Client: Which surface of the target does this nanobody cover? The target is a DUF1883 domain-containing protein from Achromobacter sp. AONIH1.

Target sequence: MDFLHKREYLHEGDVVVVDCSHRCNIWVTNDTNFSNYKNGRQYRGYGGGYTQLPARIPIPSTGYWNITLDLGGGSANIRHSIQILKA

Starting nanobody: QVQLQESGGGTVQPGGSLKLSCSAAPESFGNINTMGWFRQAPGQEREFVAGINLLDDRTYYADSVKGRFTISRDNAMNAVYLQMNSVKAEDTAVYYCAASFRPLLRFRASSFGYWGQGTQVTVSS

Modelled complex:
């Protein structure tokens, strides 16, 4: 699998906290932009490349959000955690 | 929108060489994470040939072309190339350049969001 993915119903002000054993790209997107990400099209979202972890990504609005992790095309056995801090 | 332009197709004798090029507009090229070449012969599904991760220049090849084809990039020209050496009759196909805005580990056609129009390569005596 090229990426790890979790879809969550989140509220404005929640914070997604992602930890990972390796440097990783972390994106938080709506459904449309996750589809674009998965299919290799241009996408927009919150996040990016993180070398300092855990990453903290605030949720801007209530609704379903997609959290993705990838290693920039790299492959490794990784440990990760995704936590939601409720507002 | 990403627009990809292939060039370099044509007719080549078995055992010969040909170089394909694929370019994108400068504003698009910097956002692309992965580029690849696919090919499609008549009556067959489009198949992966070669790919390159533009973040670190790692390259990937289908088993059928390993040792004969080389993929490379040129940042100054905003281009990716496919050097085809020791070509065989079974290499005859339309070759498509493809791009993805996400990094890829597996090079499935469904993971590429943008495609060129294709360039014909014909291997004949």
């Amino acid at each position: 699998m090229d990426f790890l993915h979790k879809r969550e119903y989140l509220h404005e002000g929640d914070v997604v906290v992602v930890d990972c054993s390796h440097r990783c790209n972390i994106w938080v997107t709506n459904d449309t932009n996750f589809s674009n990400y998965k299919n290799g099209r241009q996408y927009r979202g919150y996040g990016g490349g993180y070398t300092q972890l855990p990453a903290r990504i605030p949720i801007p609005s209530t609704g379903y959000w997609n959290i993705t992790l990838d290693l920039g095309g790299g492959s490794a056995n990784i440990r990760h955690s995704i936590q939601i801090l409720k507002a | 929108q990403v627009q990809l332009q292939e060039s370099g197709g044509g007719t080549v004798q078995p055992g010969g060489s040909l170089k394909l090029s694929c370019s994108a507009a400068p504003e698009s090229f910097g956002n692309i994470n992965t580029m690849g070449w696919f090919r499609q012969a008549p009556g067959q599904e489009r198949e992966f040939v070669a790919g390159i991760n533009l973040l670190d220049d790692r390259t990937y090849y289908a088993d059928s072309v390993k040792g004969r084809f080389t993929i490379s990039r040129d940042n100054a020209m905003n281009a990716v190339y496919l050097q085809m050496n020791s070509v065989k009759a079974e290499d005859t196909a339309v070759y498509y350049c493809a791009a993805s805005f996400r990094p890829l580990l597996r090079f499935r056609a469904s993971s590429f969001g943008y495609w060129g129009q294709g360039t014909q390569v014909t291997v004949s005596s």

Consultant: It covers the target's N-terminus, a helix and loop spanning Y37 to Q42, and a glycine-rich stretch from D70 to S75, mostly through CDR3. Numbering is sequential along each chain, with no antibody scheme. Every structure and binding effect here is computed rather than measured.

Client: What does F101L in CDR3 do?

Consultant: This design is predicted to bind more weakly. Binder F101 rests against target R41 and Q42 and shares a backbone hydrogen bond with G40. With leucine there is no reliable pose, which suggests that the flat ring matters.

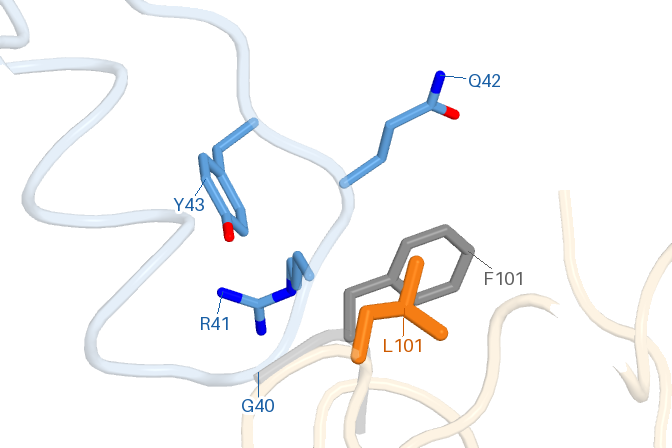
F101L beside target G40 to Y43, with the old side chain gray, the new one orange and target residues blue. Dashes in these pictures mark polar contacts in a single prediction; the discussion ignores those that don't recur across predictions.

Client: And F101R?

Consultant: It is predicted to bind far worse. The binder cannot be placed with confidence, perhaps because the substitution both removes the ring and brings a positive charge near target R41.

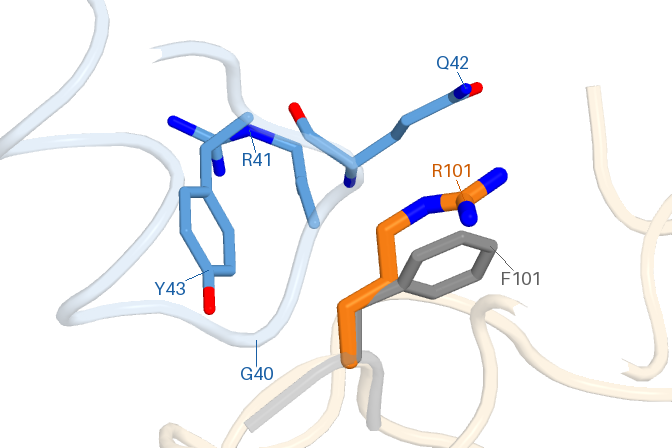
F101R laid onto the earlier pose, with target G40 to Y43.

Client: What about L54R in CDR2 together with L105A in CDR3?

Consultant: The pair is predicted to bind more tightly and becomes the working design. Binder position 54 makes no lasting target contact with either side chain. Binder A105 keeps leucine's backbone hydrogen bond and packing with target D2 but lets go of S75, while binder N53 loses its bond to the target G72 backbone. These losses do not explain the gain, and neither substitution can be credited alone.

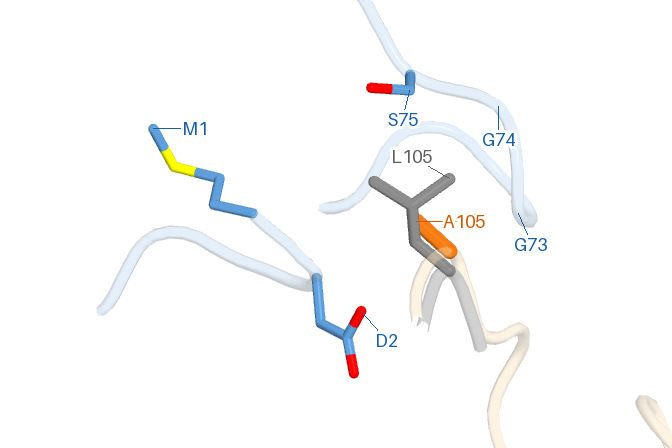
L105A with target M1, D2 and G73 to S75.

Client: How does S111Q in CDR3 fare?

Consultant: It is predicted to be damaging. The serine only grazes target D2 and K38 to G40, whereas glutamine hydrogen-bonds to D2. However, binder A105 and R106 lose their backbone bonds to that aspartate, and binder R102 loses its bond to target Y37. The new bond seems to come at the expense of established ones.

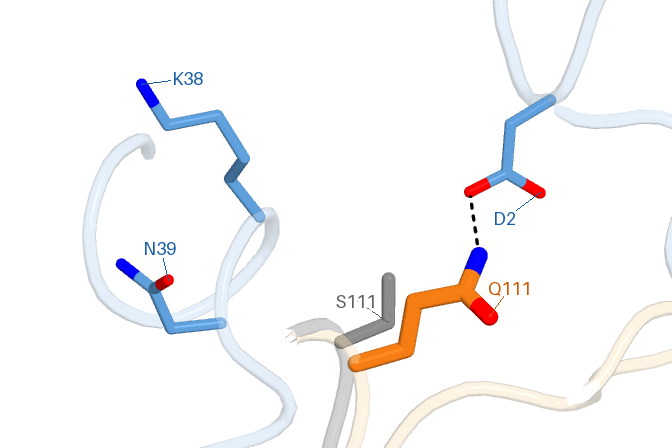
S111Q with target D2, K38 and N39.

Client: What happens with F101S?

Consultant: The design is predicted to bind worse. Serine keeps the backbone bond to target G40, adds bonds to the G40 and R41 backbones, and lies against G40, R41 and Y43, leaving Q42. Binder G113 also gains a backbone bond to target G40. Apparently these polar contacts cannot replace a broad aromatic face.

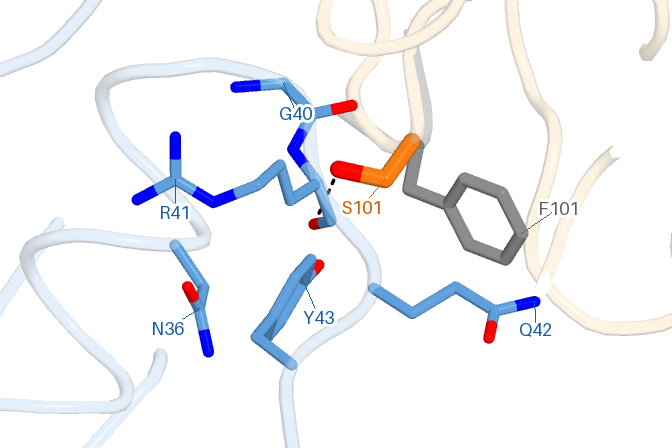
F101S with target N36 and G40 to Y43.

Client: And R102W, next along CDR3?

Consultant: That one is predicted to bind far more weakly. Binder R102 forms a salt bridge with target D2, nestles against D2, F3, Y37 and K38, and hydrogen-bonds to the Y37 and K38 backbones. Tryptophan yields no dependable pose, plausibly because it lacks the charge and multiple donors that link the target's N-terminus to its helix.

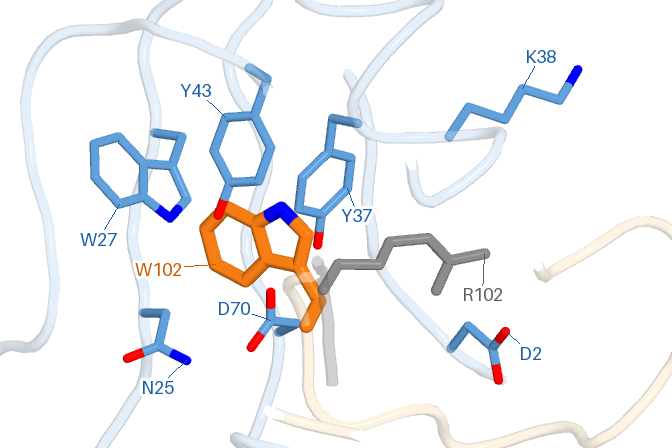
R102W laid onto the earlier pose, with target residues including D2, Y37 and K38.

Client: What does R106H in CDR3 change?

Consultant: It is predicted to be advantageous and joins the working design. Histidine keeps the backbone hydrogen bond to target D2 and adds packing against M1. Its ring may offer the methionine a compact surface to lean on.

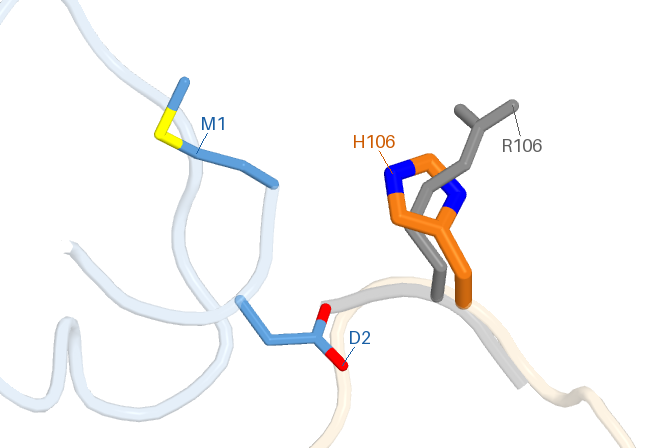
R106H with target M1 and D2.

Client: What if F101L is combined with L104F in the same loop?

Consultant: Together they are predicted to bind far worse. In the working design, binder F101 engages target G40 to Q42, and binder L104 only brushes target D2 and G73. The new design has no trustworthy pose. F101L is already unfavorable alone on the starting nanobody, so the share due to L104F is unclear.

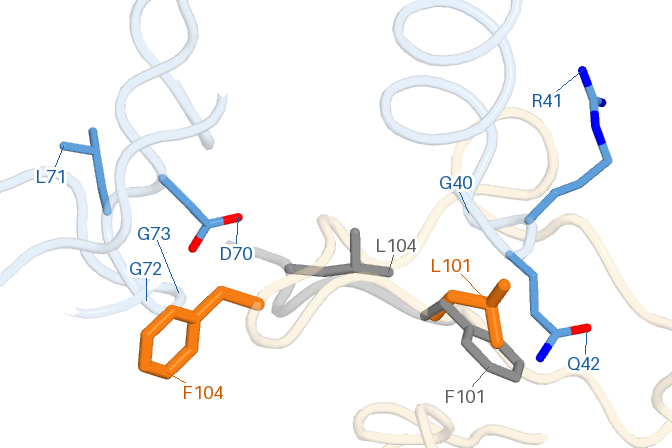
F101L and L104F laid onto the earlier pose, with target G40 to Q42 and D70 to G73.

Client: How about Y60H in CDR2?

Consultant: This design is predicted to bind better, so the substitution is carried forward. Neither side chain holds a contact with the target, but binder R58 regains the hydrogen bond to the target G73 backbone seen at the start. The effect may be indirect, through the way CDR2 sits.

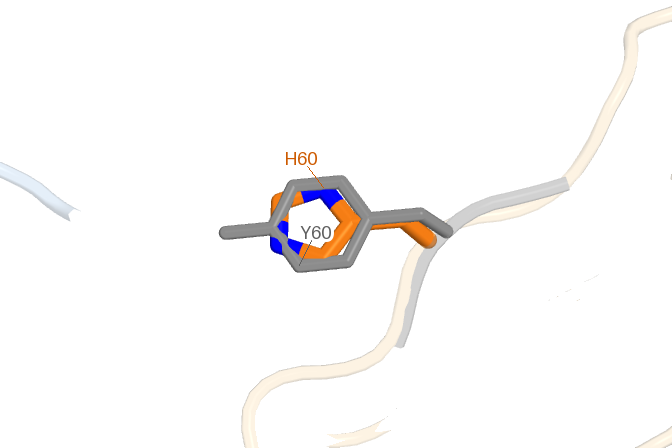
Y60H, with no target residue close enough to draw.

Client: And P103T in CDR3?

Consultant: It is predicted to bind more weakly. Proline fits against target D70 and G72, while threonine keeps only G72. The proline ring probably supplies both packing and a restraint on the loop's shape.

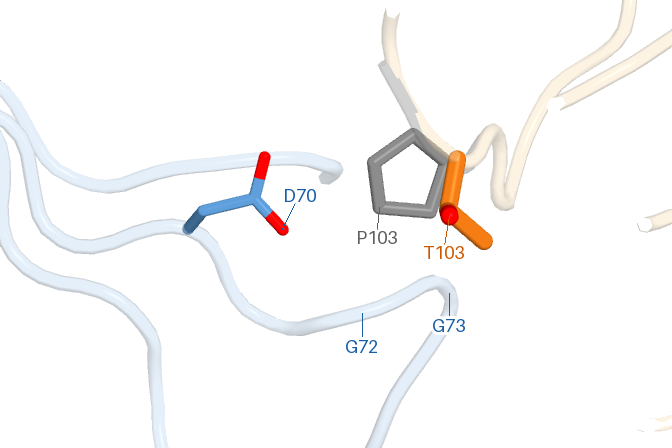
P103T with target D70, G72 and G73.

Client: What comes of D56G in CDR2?

Consultant: It is predicted to bind more tightly and enters the working design. Binder position 56 has no persistent target contact before or after. Elsewhere, binder F101 gains packing with target Y43, binder R58 loses its bond to target G73, and binder R102 stops packing against target K38. Glycine may let the nanobody settle differently, but the contacts give no clear cause.

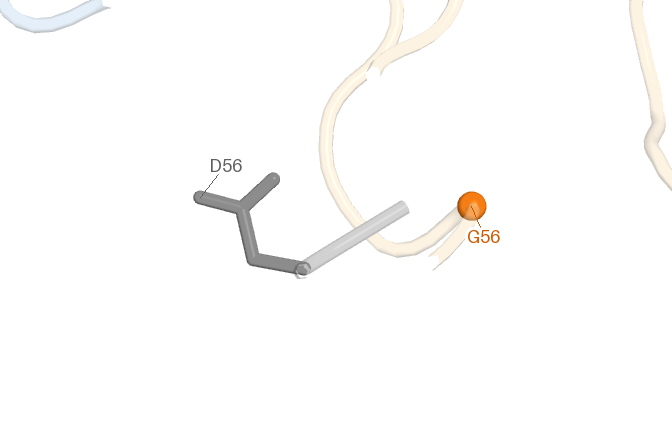
D56G with the old binder laid onto the new pose and no target residue close enough to draw.

Client: What about G113N in CDR3?

Consultant: The substitution is predicted to be severely damaging. Binder G113 bonds backbone to backbone with target N39, and with asparagine the pose becomes uncertain. Such a close approach may leave no room for a side chain, or may need backbone angles that favor glycine.

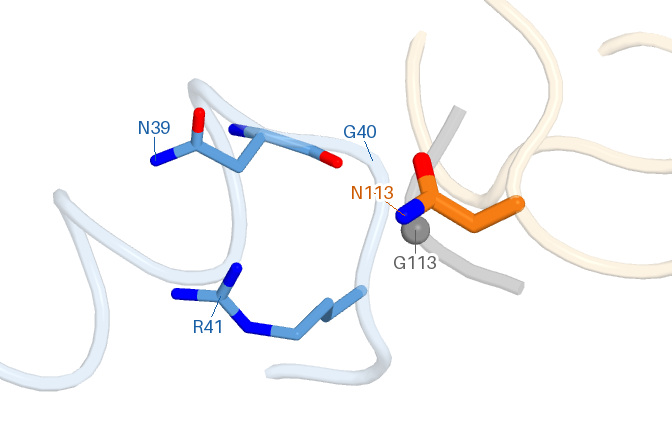
G113N with target N39, G40 and R41.

Client: And its neighbor, Y114S?

Consultant: That design is predicted to bind worse. Tyrosine lies against target R41 and hydrogen-bonds to the Q42 backbone. Serine maintains neither contact, presumably because it is too short.

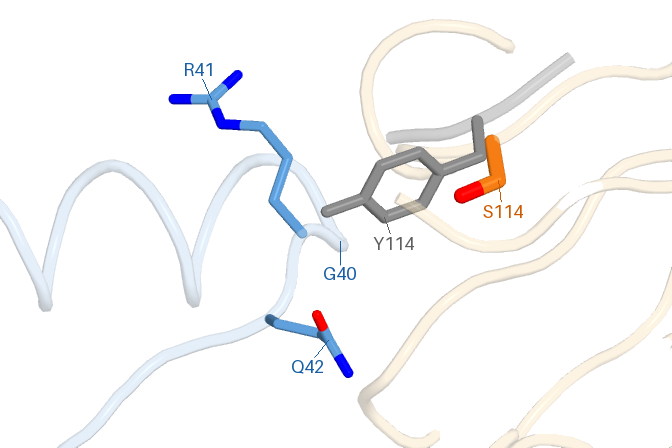
Y114S with target G40, R41 and Q42.

Client: What does the reversal H106R do at this point?

Consultant: It is predicted to be tolerated, with binding about unchanged, and the working design keeps H106. Packing against target M1 disappears while the backbone bond to D2 remains. Histidine's earlier advantage may therefore depend on the rest of the sequence, and the M1 contact looks dispensable here.

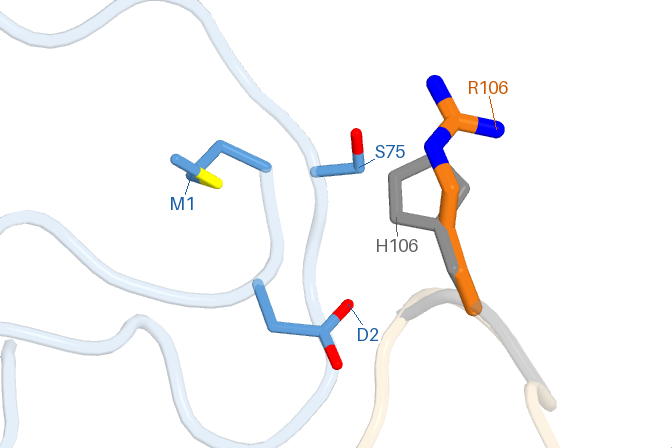
H106R with target M1, D2 and S75.

Client: How does S100G in CDR3 turn out?

Consultant: It is predicted to bind much more weakly. Either residue only skims target G40. Binder G113 gains a backbone bond to target G40 and binder Y114 gains packing with target Q42, while binder F101 loses target Y43. These shifts hardly account for so large an effect, though glycine may make the loop too flexible.

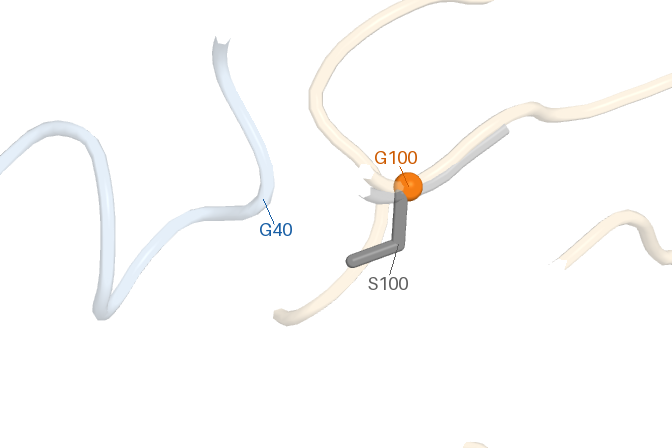
S100G with target G40.

Client: And L104P?

Consultant: Proline there is predicted to be very damaging. Like leucine, it scarcely meets target D2 and G73, so the contacts offer no explanation. Its restricted backbone and missing amide hydrogen might strain CDR3.

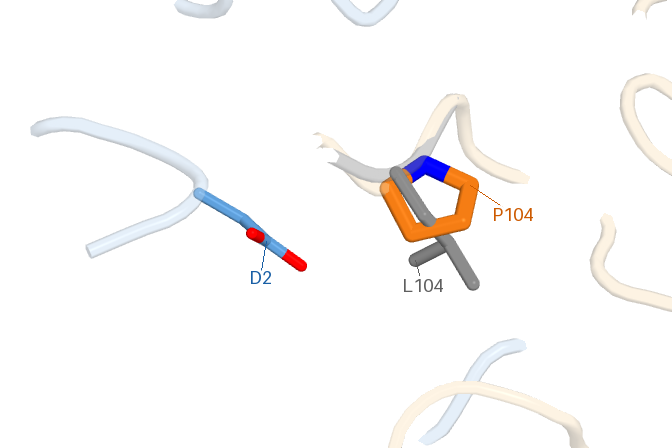
L104P with target D2.

Client: What is the effect of G113D?

Consultant: The design is predicted to bind far worse. Where glycine bonds to the target N39 backbone, aspartate gives no convincing pose. Neutral asparagine fares similarly, so size or backbone geometry is a likelier cause than charge.

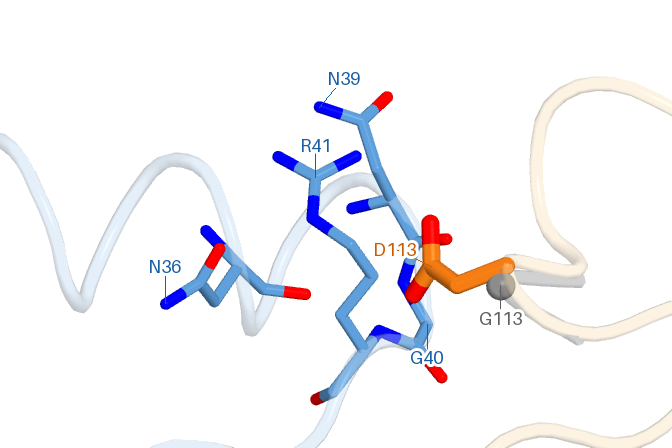
G113D laid onto the earlier pose, with target N36 and N39 to R41.

Client: Which design is best overall?

Consultant: The one carrying L54R, D56G, Y60H, L105A and R106H. It is predicted to bind far better than the start, with a confidently modelled interface in which binder A105 also touches target S75.

Final nanobody: QVQLQESGGGTVQPGGSLKLSCSAAPESFGNINTMGWFRQAPGQEREFVAGINRLGDRTHYADSVKGRFTISRDNAMNAVYLQMNSVKAEDTAVYYCAASFRPLAHFRASSFGYWGQGTQVTVSS

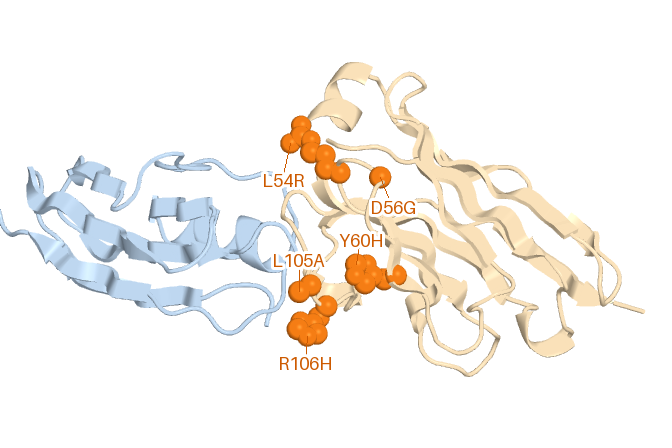
The final complex, with the target pale blue, the binder pale orange and side chains that differ from the start as orange spheres.

Client: So what does this target want from a binder?

Consultant: The predictions favor an interface carried by CDR3. That means aromatic rings at binder positions 101 and 114 against the target loop around R41, arginine at binder 102 to link target D2 with the Y37 and K38 backbones, proline at binder 103 against target D70 and G72, and glycine at binder 113 beside target N39. Binder positions 105 and 106 hold target D2 through their backbones and allow more choice, with alanine fitting the first and histidine or arginine the second. CDR2 positions away from the target also leave room for gains.

The predictions argue against replacing those aromatic rings, R102, P103 or G113 in the binder, and against adding a hydrogen bond that costs existing ones, as S111Q does. They also disfavor glycine at binder 100 and proline at binder 104, where the loop's shape may matter despite little direct contact.